Mutations in a nanobody against the sulfur carrier protein ThiS

Target, the sulfur carrier protein ThiS from Actinomycetes (possibly one domain of it): MSVTVTANGRSVTLADGAAVTDLLDQLGWSNRTVAVEHNGEALIRSEHPTTSLRDGDTLEIVKAVAGG

Starting nanobody, the first incumbent, numbered sequentially from its first residue: EVQLVESGGGLVQPGGSLRLSCAASGFTIDSQTMAWFRQAPGKEREGVSGIVTFFGRTYYADSVKGRFTISSDNAKNTVYLQMNSLRPEDTAVYYCARRRPGFRGWDRPSSYGYWGKGTLVTVSS

Here is the predicted structure of the unmutated complex.
């Protein structure tokens, strides 16, 4: 099965069991420092690999500019 | 060992200001979600303000918006709460806390695994 999320207002489909890190990889954001809000809550970076995505999740992803 | 030590509490008149500090040791604050909670006598502990320190994303309870400001100084490993326009209903013990990774709700006490001992703030005429 697959999961579909909305990332920055666009639909993205990923394999079942995908985490935030998999979404970032699919979007081409490897090795970039990004701020991620998942369903309205800001994540810390250590949560990216362990935050599983579900159908209908919304994510806002922004390139980090400061503090970083 | 992870430790959080609050300071800056005291007695202040309505309309006054205080700045609380939370000195952290045993970890660096630069990639954490940190928060201030408060508990008044006979009341449940409630979230006051939170910060995701790496990005500076902040959260505030509606009751303190516009009056309180959370900040962090990563070089000093310290989180601050600037409290302005204090009211008698702000009287409480204020606690600093660090969120458990994977838990949600910036204002939910159960999402926090490390707590300071608290600092008393009394707002009275």
């Amino acid at each position: 099965m697959s999961v579909t999320v909305t990332a920055n207002g666009r639909s993205v489909t990923l394999a079942d069991g995908a985490a935030v890190t998999d979404l970032l990889d699919q979007l081409g954001w490897s090795n970039r420092t990004v701020a991620v809000e998942h369903n309205g809550e800001a994540l810390i970076r250590s949560e990216h690999p362990t935050t599983s995505l579900r159908d209908g999740d919304t994510l806002e992803i922004v390139k980090a500019v400061a503090g970083g | 060992e992870v430790q959080l030590v609050e300071s800056g509490g005291g007695l202040v008149q309505p309309g006054g200001s205080l700045r609380l500090s939370c000195a952290a040791s045993g970890f660096t604050i630069d990639s954490q979600t940190m928060a201030w909670f408060r508990q008044a006598p006979g009341k449940e502990r409630e979230g006051v303000s939170g910060i995701v320190t790496f990005f500076g994303r902040t959260y505030y309870a509606d009751s303190v918006k516009g009056r309180f400001t959370i900040s962090s100084d990563n070089a000093k490993n310290t989180v601050y709460l600037q409290m302005n326009s204090l009211r008698p209903e702000d009287t409480a013990v204020y606690y600093c806390a660090r969120r458990r990774p994977g838990f949600r709700g910036w204002d939910r006490p159960s999402s926090y695994g490390y707590w300071g001992k608290g600092t008393l703030v009394t707002v009275s005429s």

The structures and effects below are computed, not measured: they are what a structure prediction model expects, and real binding may differ.

What happens when T33I in CDR1 is combined with F54D in CDR2? In the incumbent, the binder's Thr33 only grazes the target's Ile44, while Phe54 lies against the target's Thr33, Arg45 and Gly68.

Prediction: the mutant is predicted to impair binding, so the incumbent stays. The model finds no dependable docked arrangement, so new contacts cannot be read. A likely factor is that Asp54 replaces a broad aromatic ring with a small, charged group, though the two mutations are not separated.

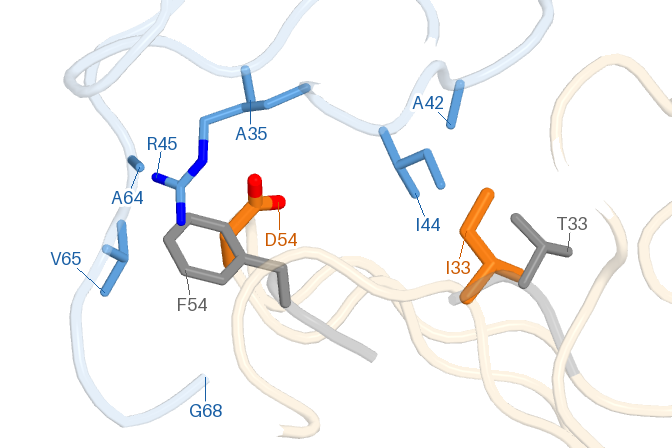
Close-up of T33I and F54D near the target's Ala35, Ala42, Ile44, Arg45, Ala64, Val65 and Gly68, with the old side chains gray, the new ones orange and the target's residues blue. Only one of the repeated predictions is pictured each time, with dashes for its possible hydrogen bonds; the text follows the consensus of the predictions, so the two can differ.

How does R57M/D107N compare with the incumbent? Arg57, in CDR2, forms a salt bridge with the target's Glu37. Asp107, in CDR3, has no steady contact with the target.

Prediction: a large predicted loss, and the incumbent is kept. The docked pose becomes uncertain. Met57 cannot form the salt bridge, which may contribute, but the pair does not show which mutation matters.

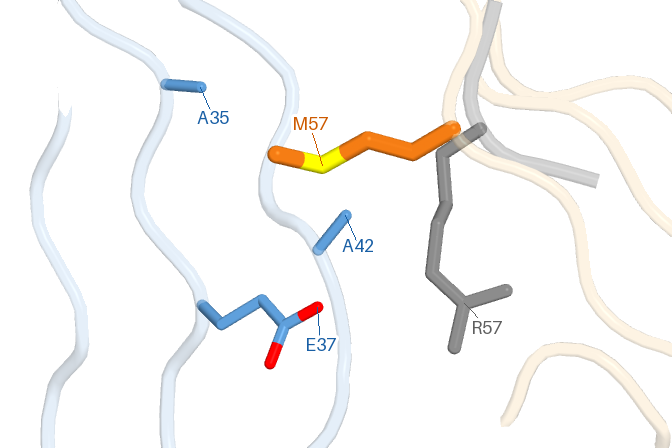
Close-up of R57M near the target's Ala35, Glu37 and Ala42.

What is the effect of S31D/R100Q? Ser31, in CDR1, just reaches the target's Ile44, and Arg100, in CDR3, just reaches Glu47.

Prediction: a large predicted gain, and this mutant becomes the incumbent. Asp31 now rests against the target's Ile44 and Arg45, and its side chain hydrogen-bonds to the backbone of Arg45 and Ser46. Gln100 has no steady contact, while the neighboring Pro101 now sits against Glu47. The negative charge of Asp31 probably suits the surroundings of Arg45, although R100Q came with it and its share is unknown.

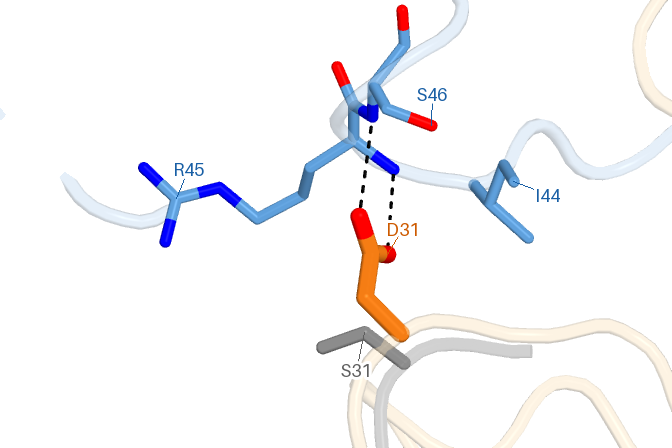
Close-up of S31D near the target's Ile44, Arg45 and Ser46.

Next comes V52W/R99N. Does the interface accept it? Val52, in CDR2, lightly touches the target's Ala42, Leu43 and Ile44. Arg99, in CDR3, makes a salt bridge with Glu47.

Prediction: the mutant is predicted to be highly damaging, and the incumbent remains. No reliable pose emerges. Asn99 is neutral and cannot replace the salt bridge, a plausible part of the loss. The much larger Trp52 may matter too.

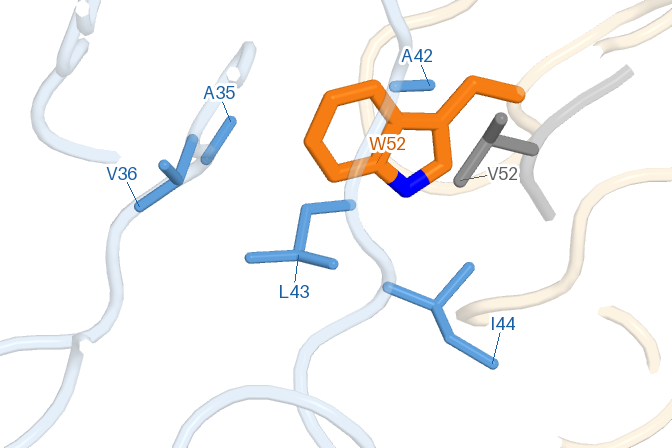
Close-up of V52W near the target's Ala35, Val36, Ala42, Leu43 and Ile44.

What if two aromatic rings arrive together, as V52F/R104F? Val52 makes the same light contacts as before. Arg104, in CDR3, hydrogen-bonds through its side chain to both the backbone and the side chain of the target's His38, and lies along Glu41.

Prediction: a large predicted loss, so the incumbent holds. Yet contacts are plentiful. Phe52 packs against Ala42, Leu43 and Ile44, and Phe104 against Glu41, Leu43 and Glu47. Asp31 gains a salt bridge with Arg45 but loses its bond to the backbone of Ser46; Arg99 pairs with Glu41, and Pro101 meets Ile44. The likely cost is at His38, where Phe104 cannot replace arginine's hydrogen bonds.

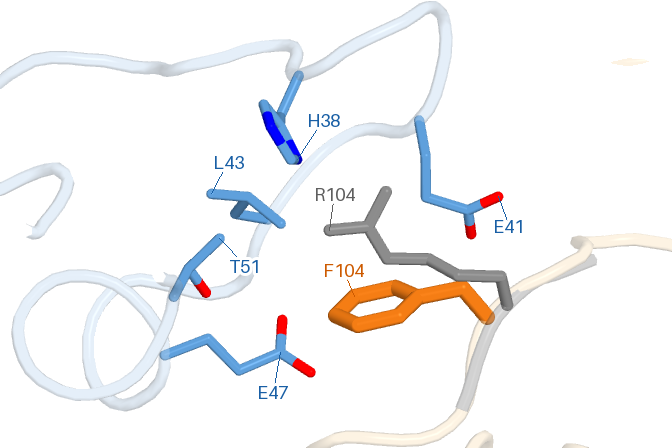
Close-up of R104F near the target's His38, Glu41, Leu43, Glu47 and Thr51.

How does the incumbent respond to Q32Y/R57I/F103H/R104F? Gln32 (CDR1) skims the target's Ile44, and Phe103 (CDR3) skims Glu41 and Glu47. Arg57 holds its salt bridge with Glu37, and Arg104 its hydrogen bonds to His38 and its contact with Glu41.

Prediction: binding is predicted to be strongly impaired, and the incumbent is retained. The model cannot place the mutant with confidence. Two positive charges disappear near acidic target residues, which may weaken the attraction, but four simultaneous mutations leave the cause open.

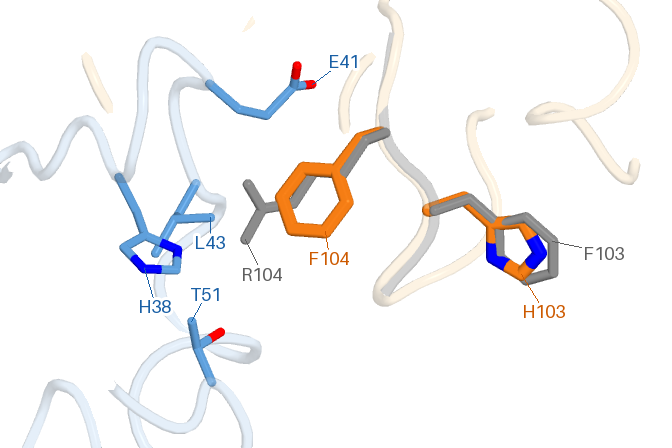
Close-up of F103H and R104F, laid onto the earlier design's pose, near the target's His38, Glu41, Leu43 and Thr51.

What does D31Y/F54K/Y59F/R99H do? Asp31 contacts Ile44 and Arg45 and hydrogen-bonds to the backbone of Arg45 and Ser46. Phe54 now covers the target's Thr33 and Arg45. Tyr59, in CDR2, hydrogen-bonds to the backbone of Ala42, and Arg99 is paired with Glu47.

Prediction: a large predicted loss; the incumbent does not change. The pose is again unreliable. One plausible reason is charge: the mutant removes a negative side chain and adds a positive one close to the target's Arg45. The individual effects cannot be told apart.

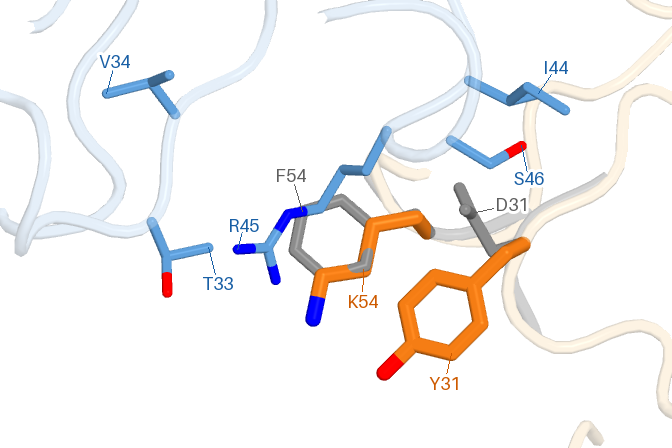
Close-up of D31Y and F54K, laid onto the earlier design's pose, near the target's Thr33, Val34, Ile44, Arg45 and Ser46.

Can G102N/R104Q match the incumbent? Both residues are in CDR3. Gly102 hydrogen-bonds through its backbone to the target's Glu47, and Arg104 contacts His38 and Glu41 as before.

Prediction: the mutant is predicted to be severely damaging and is not carried forward. Asn102 keeps the backbone bond to Glu47 and adds a hydrogen bond to Thr50. Gln104 still bonds to the His38 side chain and touches Glu41, but no longer bonds to the backbone of His38. Trp106 gains a backbone hydrogen bond to Glu41, while Pro101 leaves Glu47. Glutamine is polar but uncharged, so it probably suits the site beside Glu41 less well than arginine.

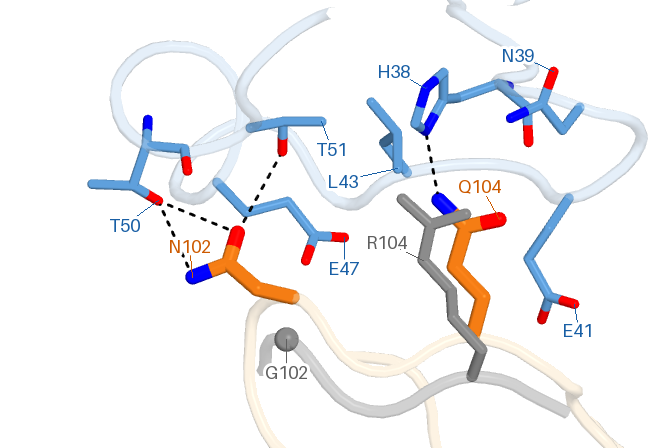
Close-up of G102N and R104Q near the target's His38, Asn39, Glu41, Leu43, Glu47, Thr50 and Thr51.

What follows from D31S/R99K? The first mutation restores the original serine in place of Asp31, with its contacts to Ile44, Arg45 and Ser46. The second swaps one positive side chain for another at the salt bridge with Glu47.

Prediction: a large predicted loss, leaving the incumbent in place. No trustworthy pose is found. Since Lys99 keeps the positive charge, charge alone does not explain a loss there; removing the negative charge of Asp31 may contribute.

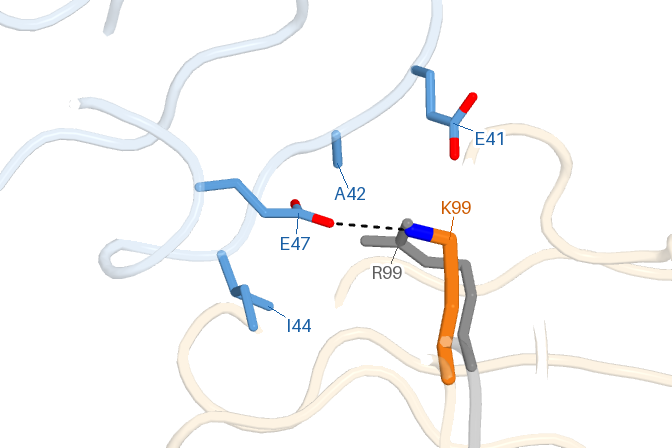
Close-up of R99K near the target's Glu41, Ala42, Ile44 and Glu47.

How does V52P/F54I/F103I/G105P fare? Val52 and Phe103 make only light contacts, Phe54 covers the target's Thr33 and Arg45, and Gly105, in CDR3, hydrogen-bonds through its backbone to Glu41.

Prediction: the mutant is predicted to impair binding greatly, and the incumbent survives. Pro52 packs on Ala42. Ile54 packs on Arg45 and Ala64 and forms a backbone-to-backbone bond with Val65. Ile103 brushes Glu47, and Pro105 merely brushes Glu41. Asp31 trades its bond to the Ser46 backbone for a salt bridge with Arg45, and Phe55 adds contacts with Val36 and Glu37. The lost backbone bond at position 105 may count, as proline has less backbone hydrogen-bonding capacity than glycine.

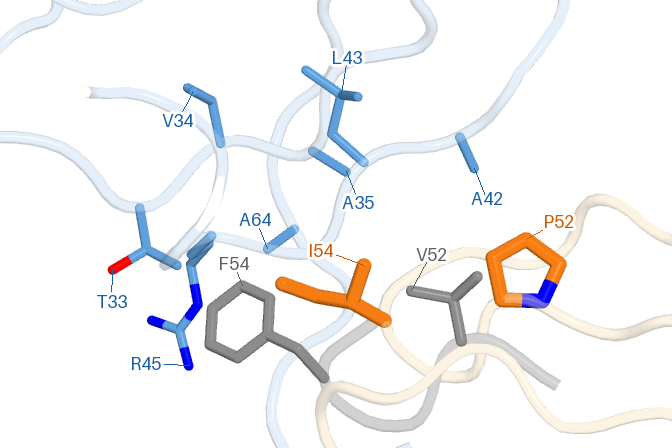
Close-up of V52P and F54I near the target's Thr33, Val34, Ala35, Ala42, Leu43, Arg45 and Ala64.

Does V52L/F54D/R57M/R104F change the balance? The old residues are the lightly touching Val52, the packed Phe54, Arg57 with its salt bridge to Glu37, and Arg104 with its bonds to His38.

Prediction: a large predicted loss, and the incumbent stands. The whole pose shifts. Leu52 packs on Ala42, Asp54 forms a salt bridge with Arg45, Met57 packs on Ala35, and Phe104 packs on Glu41 and Leu43. Asp31 bonds to Ser46 and Phe55 reaches Ile44, while Pro101 leaves Glu47. The new salt bridge evidently does not compensate; the missing hydrogen bonds to His38 are a likely part of the cost.

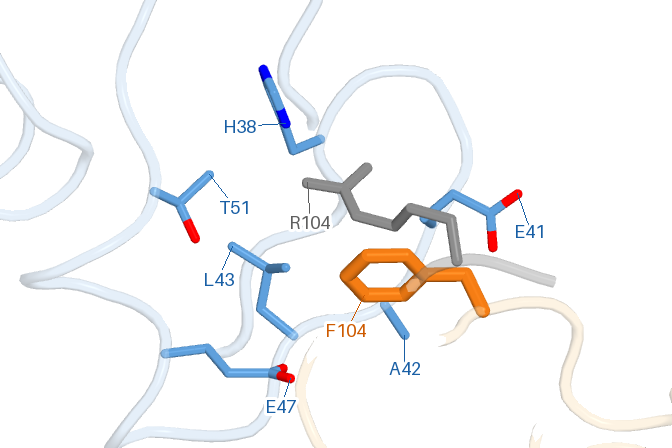
Close-up of R104F near the target's His38, Glu41, Ala42, Leu43, Glu47 and Thr51.

What is expected of D31M/G105K? Asp31 serves Ile44, Arg45 and Ser46, and Gly105 makes its backbone bond to Glu41.

Prediction: the mutant is predicted to be strongly damaging, so the incumbent goes on. The docking is not resolved with confidence. Met31 is uncharged and cannot offer the attraction to Arg45 that aspartate can, a probable factor, with G105K unresolved.

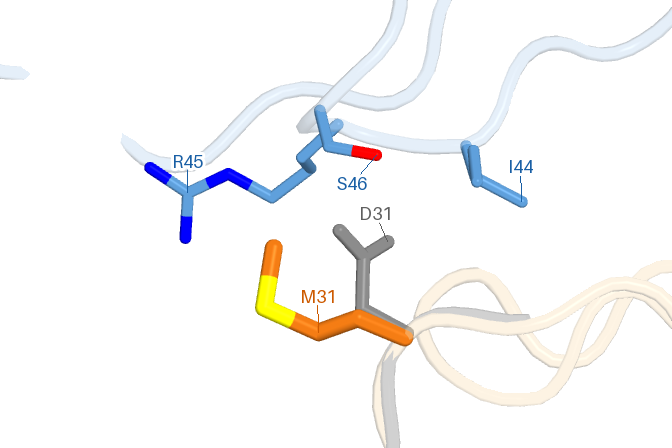
Close-up of D31M, laid onto the earlier design's pose, near the target's Ile44, Arg45 and Ser46.

How does R99V/G102H behave? Both sites face Glu47 of the target: Arg99 through a salt bridge, Gly102 through a backbone hydrogen bond.

Prediction: binding is predicted to suffer a large loss, and the incumbent is unchanged. No firm pose results. Val99 has no charge to pair with Glu47, which probably hurts, but G102H could also contribute.

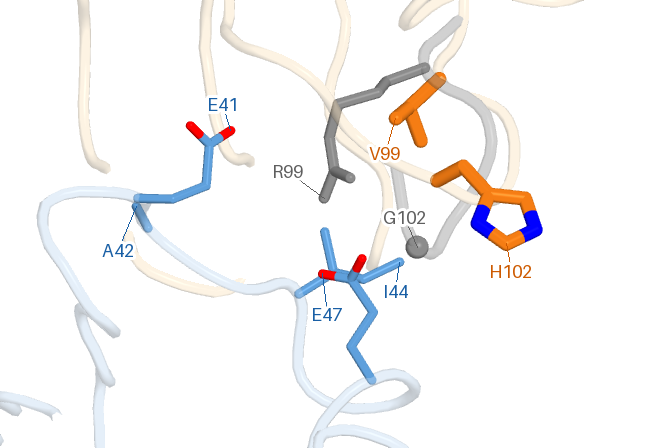
Close-up of R99V and G102H, laid onto the earlier design's pose, near the target's Glu41, Ala42, Ile44 and Glu47.

What does T33I/R104S do? The binder's Thr33 lightly touches Ile44, and Arg104 holds His38 and Glu41.

Prediction: a large predicted loss; the mutant is set aside. Ile33 now packs on Ala42 and Ile44, and Arg99 gains a hydrogen bond to the backbone of Ala42. Ser104 still touches Glu41 but makes neither bond to His38, and Pro101 leaves Glu47. The short, neutral serine probably cannot do arginine's work.

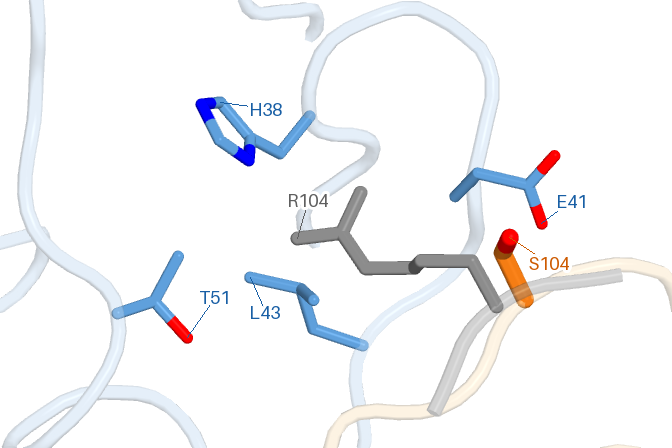
Close-up of R104S near the target's His38, Glu41, Leu43 and Thr51.

How does V52L/R57M/F103L/P109V compare? Val52 and Phe103 touch the target lightly, Arg57 has its salt bridge with Glu37, and Pro109, in CDR3, has no steady contact.

Prediction: the mutant is predicted to improve binding and becomes the incumbent. Leu52 packs on Ala42, Met57 grazes Ala35 and Ala42, Leu103 brushes Glu41, and Val109 remains without steady contact. The larger nonpolar side chain of Leu52 may help beside Ala42, but the gain belongs to the set, and the contacts do not fully explain it.

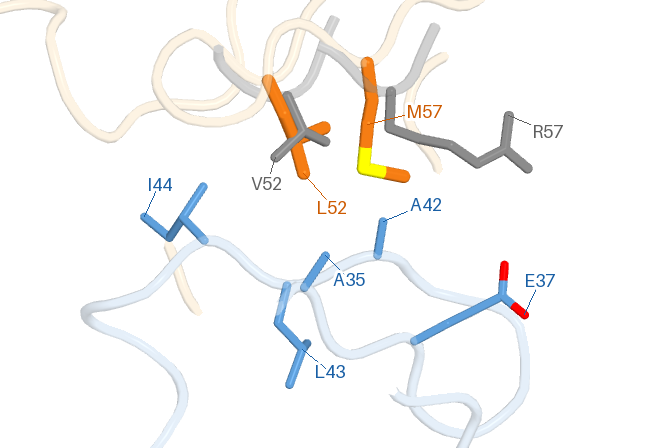
Close-up of V52L and R57M near the target's Ala35, Glu37, Ala42, Leu43 and Ile44.

What if D31S/L52V/L103F/V109P restores four earlier residues while Met57 stays? Asp31 bonds to the backbone of Arg45 and Ser46, Leu52 packs on Ala42, Leu103 brushes Glu41, and Val109 touches nothing steadily.

Prediction: a large predicted loss, and the incumbent is kept. The pose is no longer dependable. Losing the negative charge near Arg45 is a plausible contributor, but the four reversals are not separated.

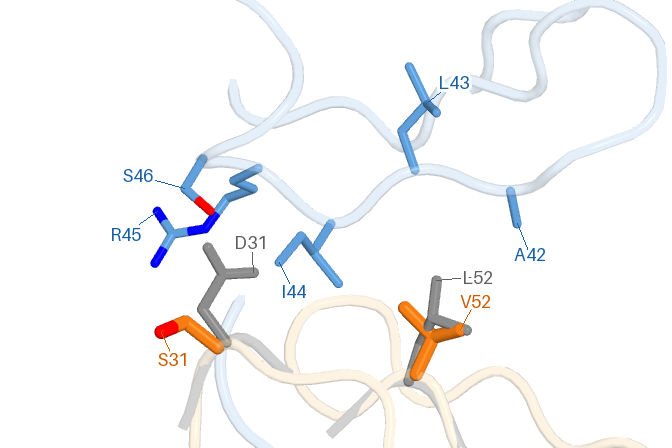
Close-up of D31S and L52V, laid onto the earlier design's pose, near the target's Ala42, Leu43, Ile44, Arg45 and Ser46.

And F54D/R104F? Phe54 now packs on the target's Thr33, Arg45 and Ala66, and Arg104 keeps its bonds to His38 and its contact with Glu41.

Prediction: the mutant is predicted to be highly damaging, and the incumbent remains. No confident placement is obtained. The mutant gives up both an aromatic surface and a charged, hydrogen-bonding side chain, either of which may matter.

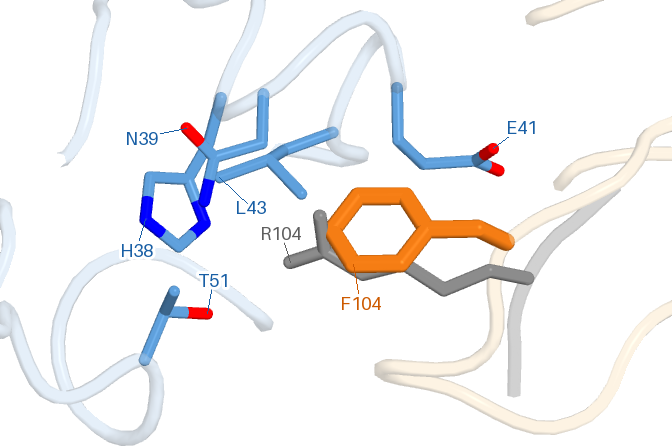
Close-up of R104F, laid onto the earlier design's pose, near the target's His38, Asn39, Glu41, Leu43 and Thr51.

The overall best is therefore the mutant that introduced V52L/R57M/F103L/P109V on top of S31D/R100Q, with a large predicted gain over the start: EVQLVESGGGLVQPGGSLRLSCAASGFTIDDQTMAWFRQAPGKEREGVSGILTFFGMTYYADSVKGRFTISSDNAKNTVYLQMNSLRPEDTAVYYCARRQPGLRGWDRVSSYGYWGKGTLVTVSS

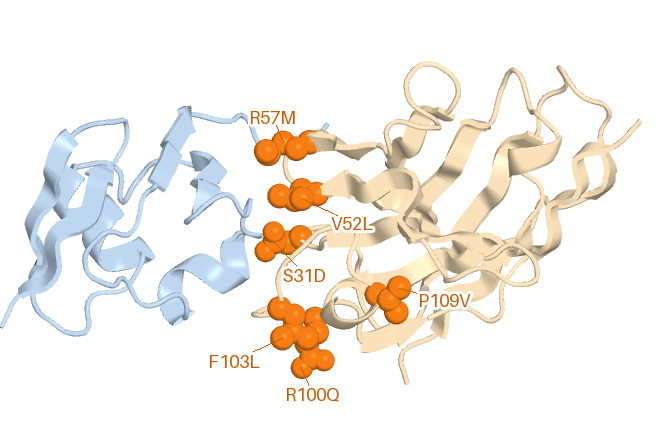
The whole final complex, with the target pale blue, the binder pale orange and the side chains that differ from the start shown as orange spheres.

What does this target want from a binder? The predictions favor a negative side chain at position 31, beside the target's Arg45 and Ser46: Asp31 arrives with a large gain, and every mutant replacing it loses. They favor arginine at 104, to bond with His38 beside Glu41; Phe, Gln and Ser all accompany large losses. They also favor arginine at 99, facing Glu47, where even lysine appears in a losing pair. Because these mutations came in combinations, their separate costs remain uncertain.

In CDR2, the predictions favor an aromatic Phe54 over Asp, Lys or Ile, and a modest nonpolar residue at 52. Leu52 belongs to the best design but also to one losing mutant, so it is no guarantee. Phe55, never mutated, packs on Val34, Ala35, Arg45 and Ala64. The salt bridge from Arg57 to Glu37 seems dispensable in the right company, since Met57 appears in both losing and winning mutants. Gly102 and Gly105 are best left alone, as their backbones bond to Glu47 and Glu41 and every mutant changing them loses. Above all, the predictions advise against trading the charged contacts of Asp31, Arg99 and Arg104 for extra nonpolar packing: new contacts alone do not ensure a better design.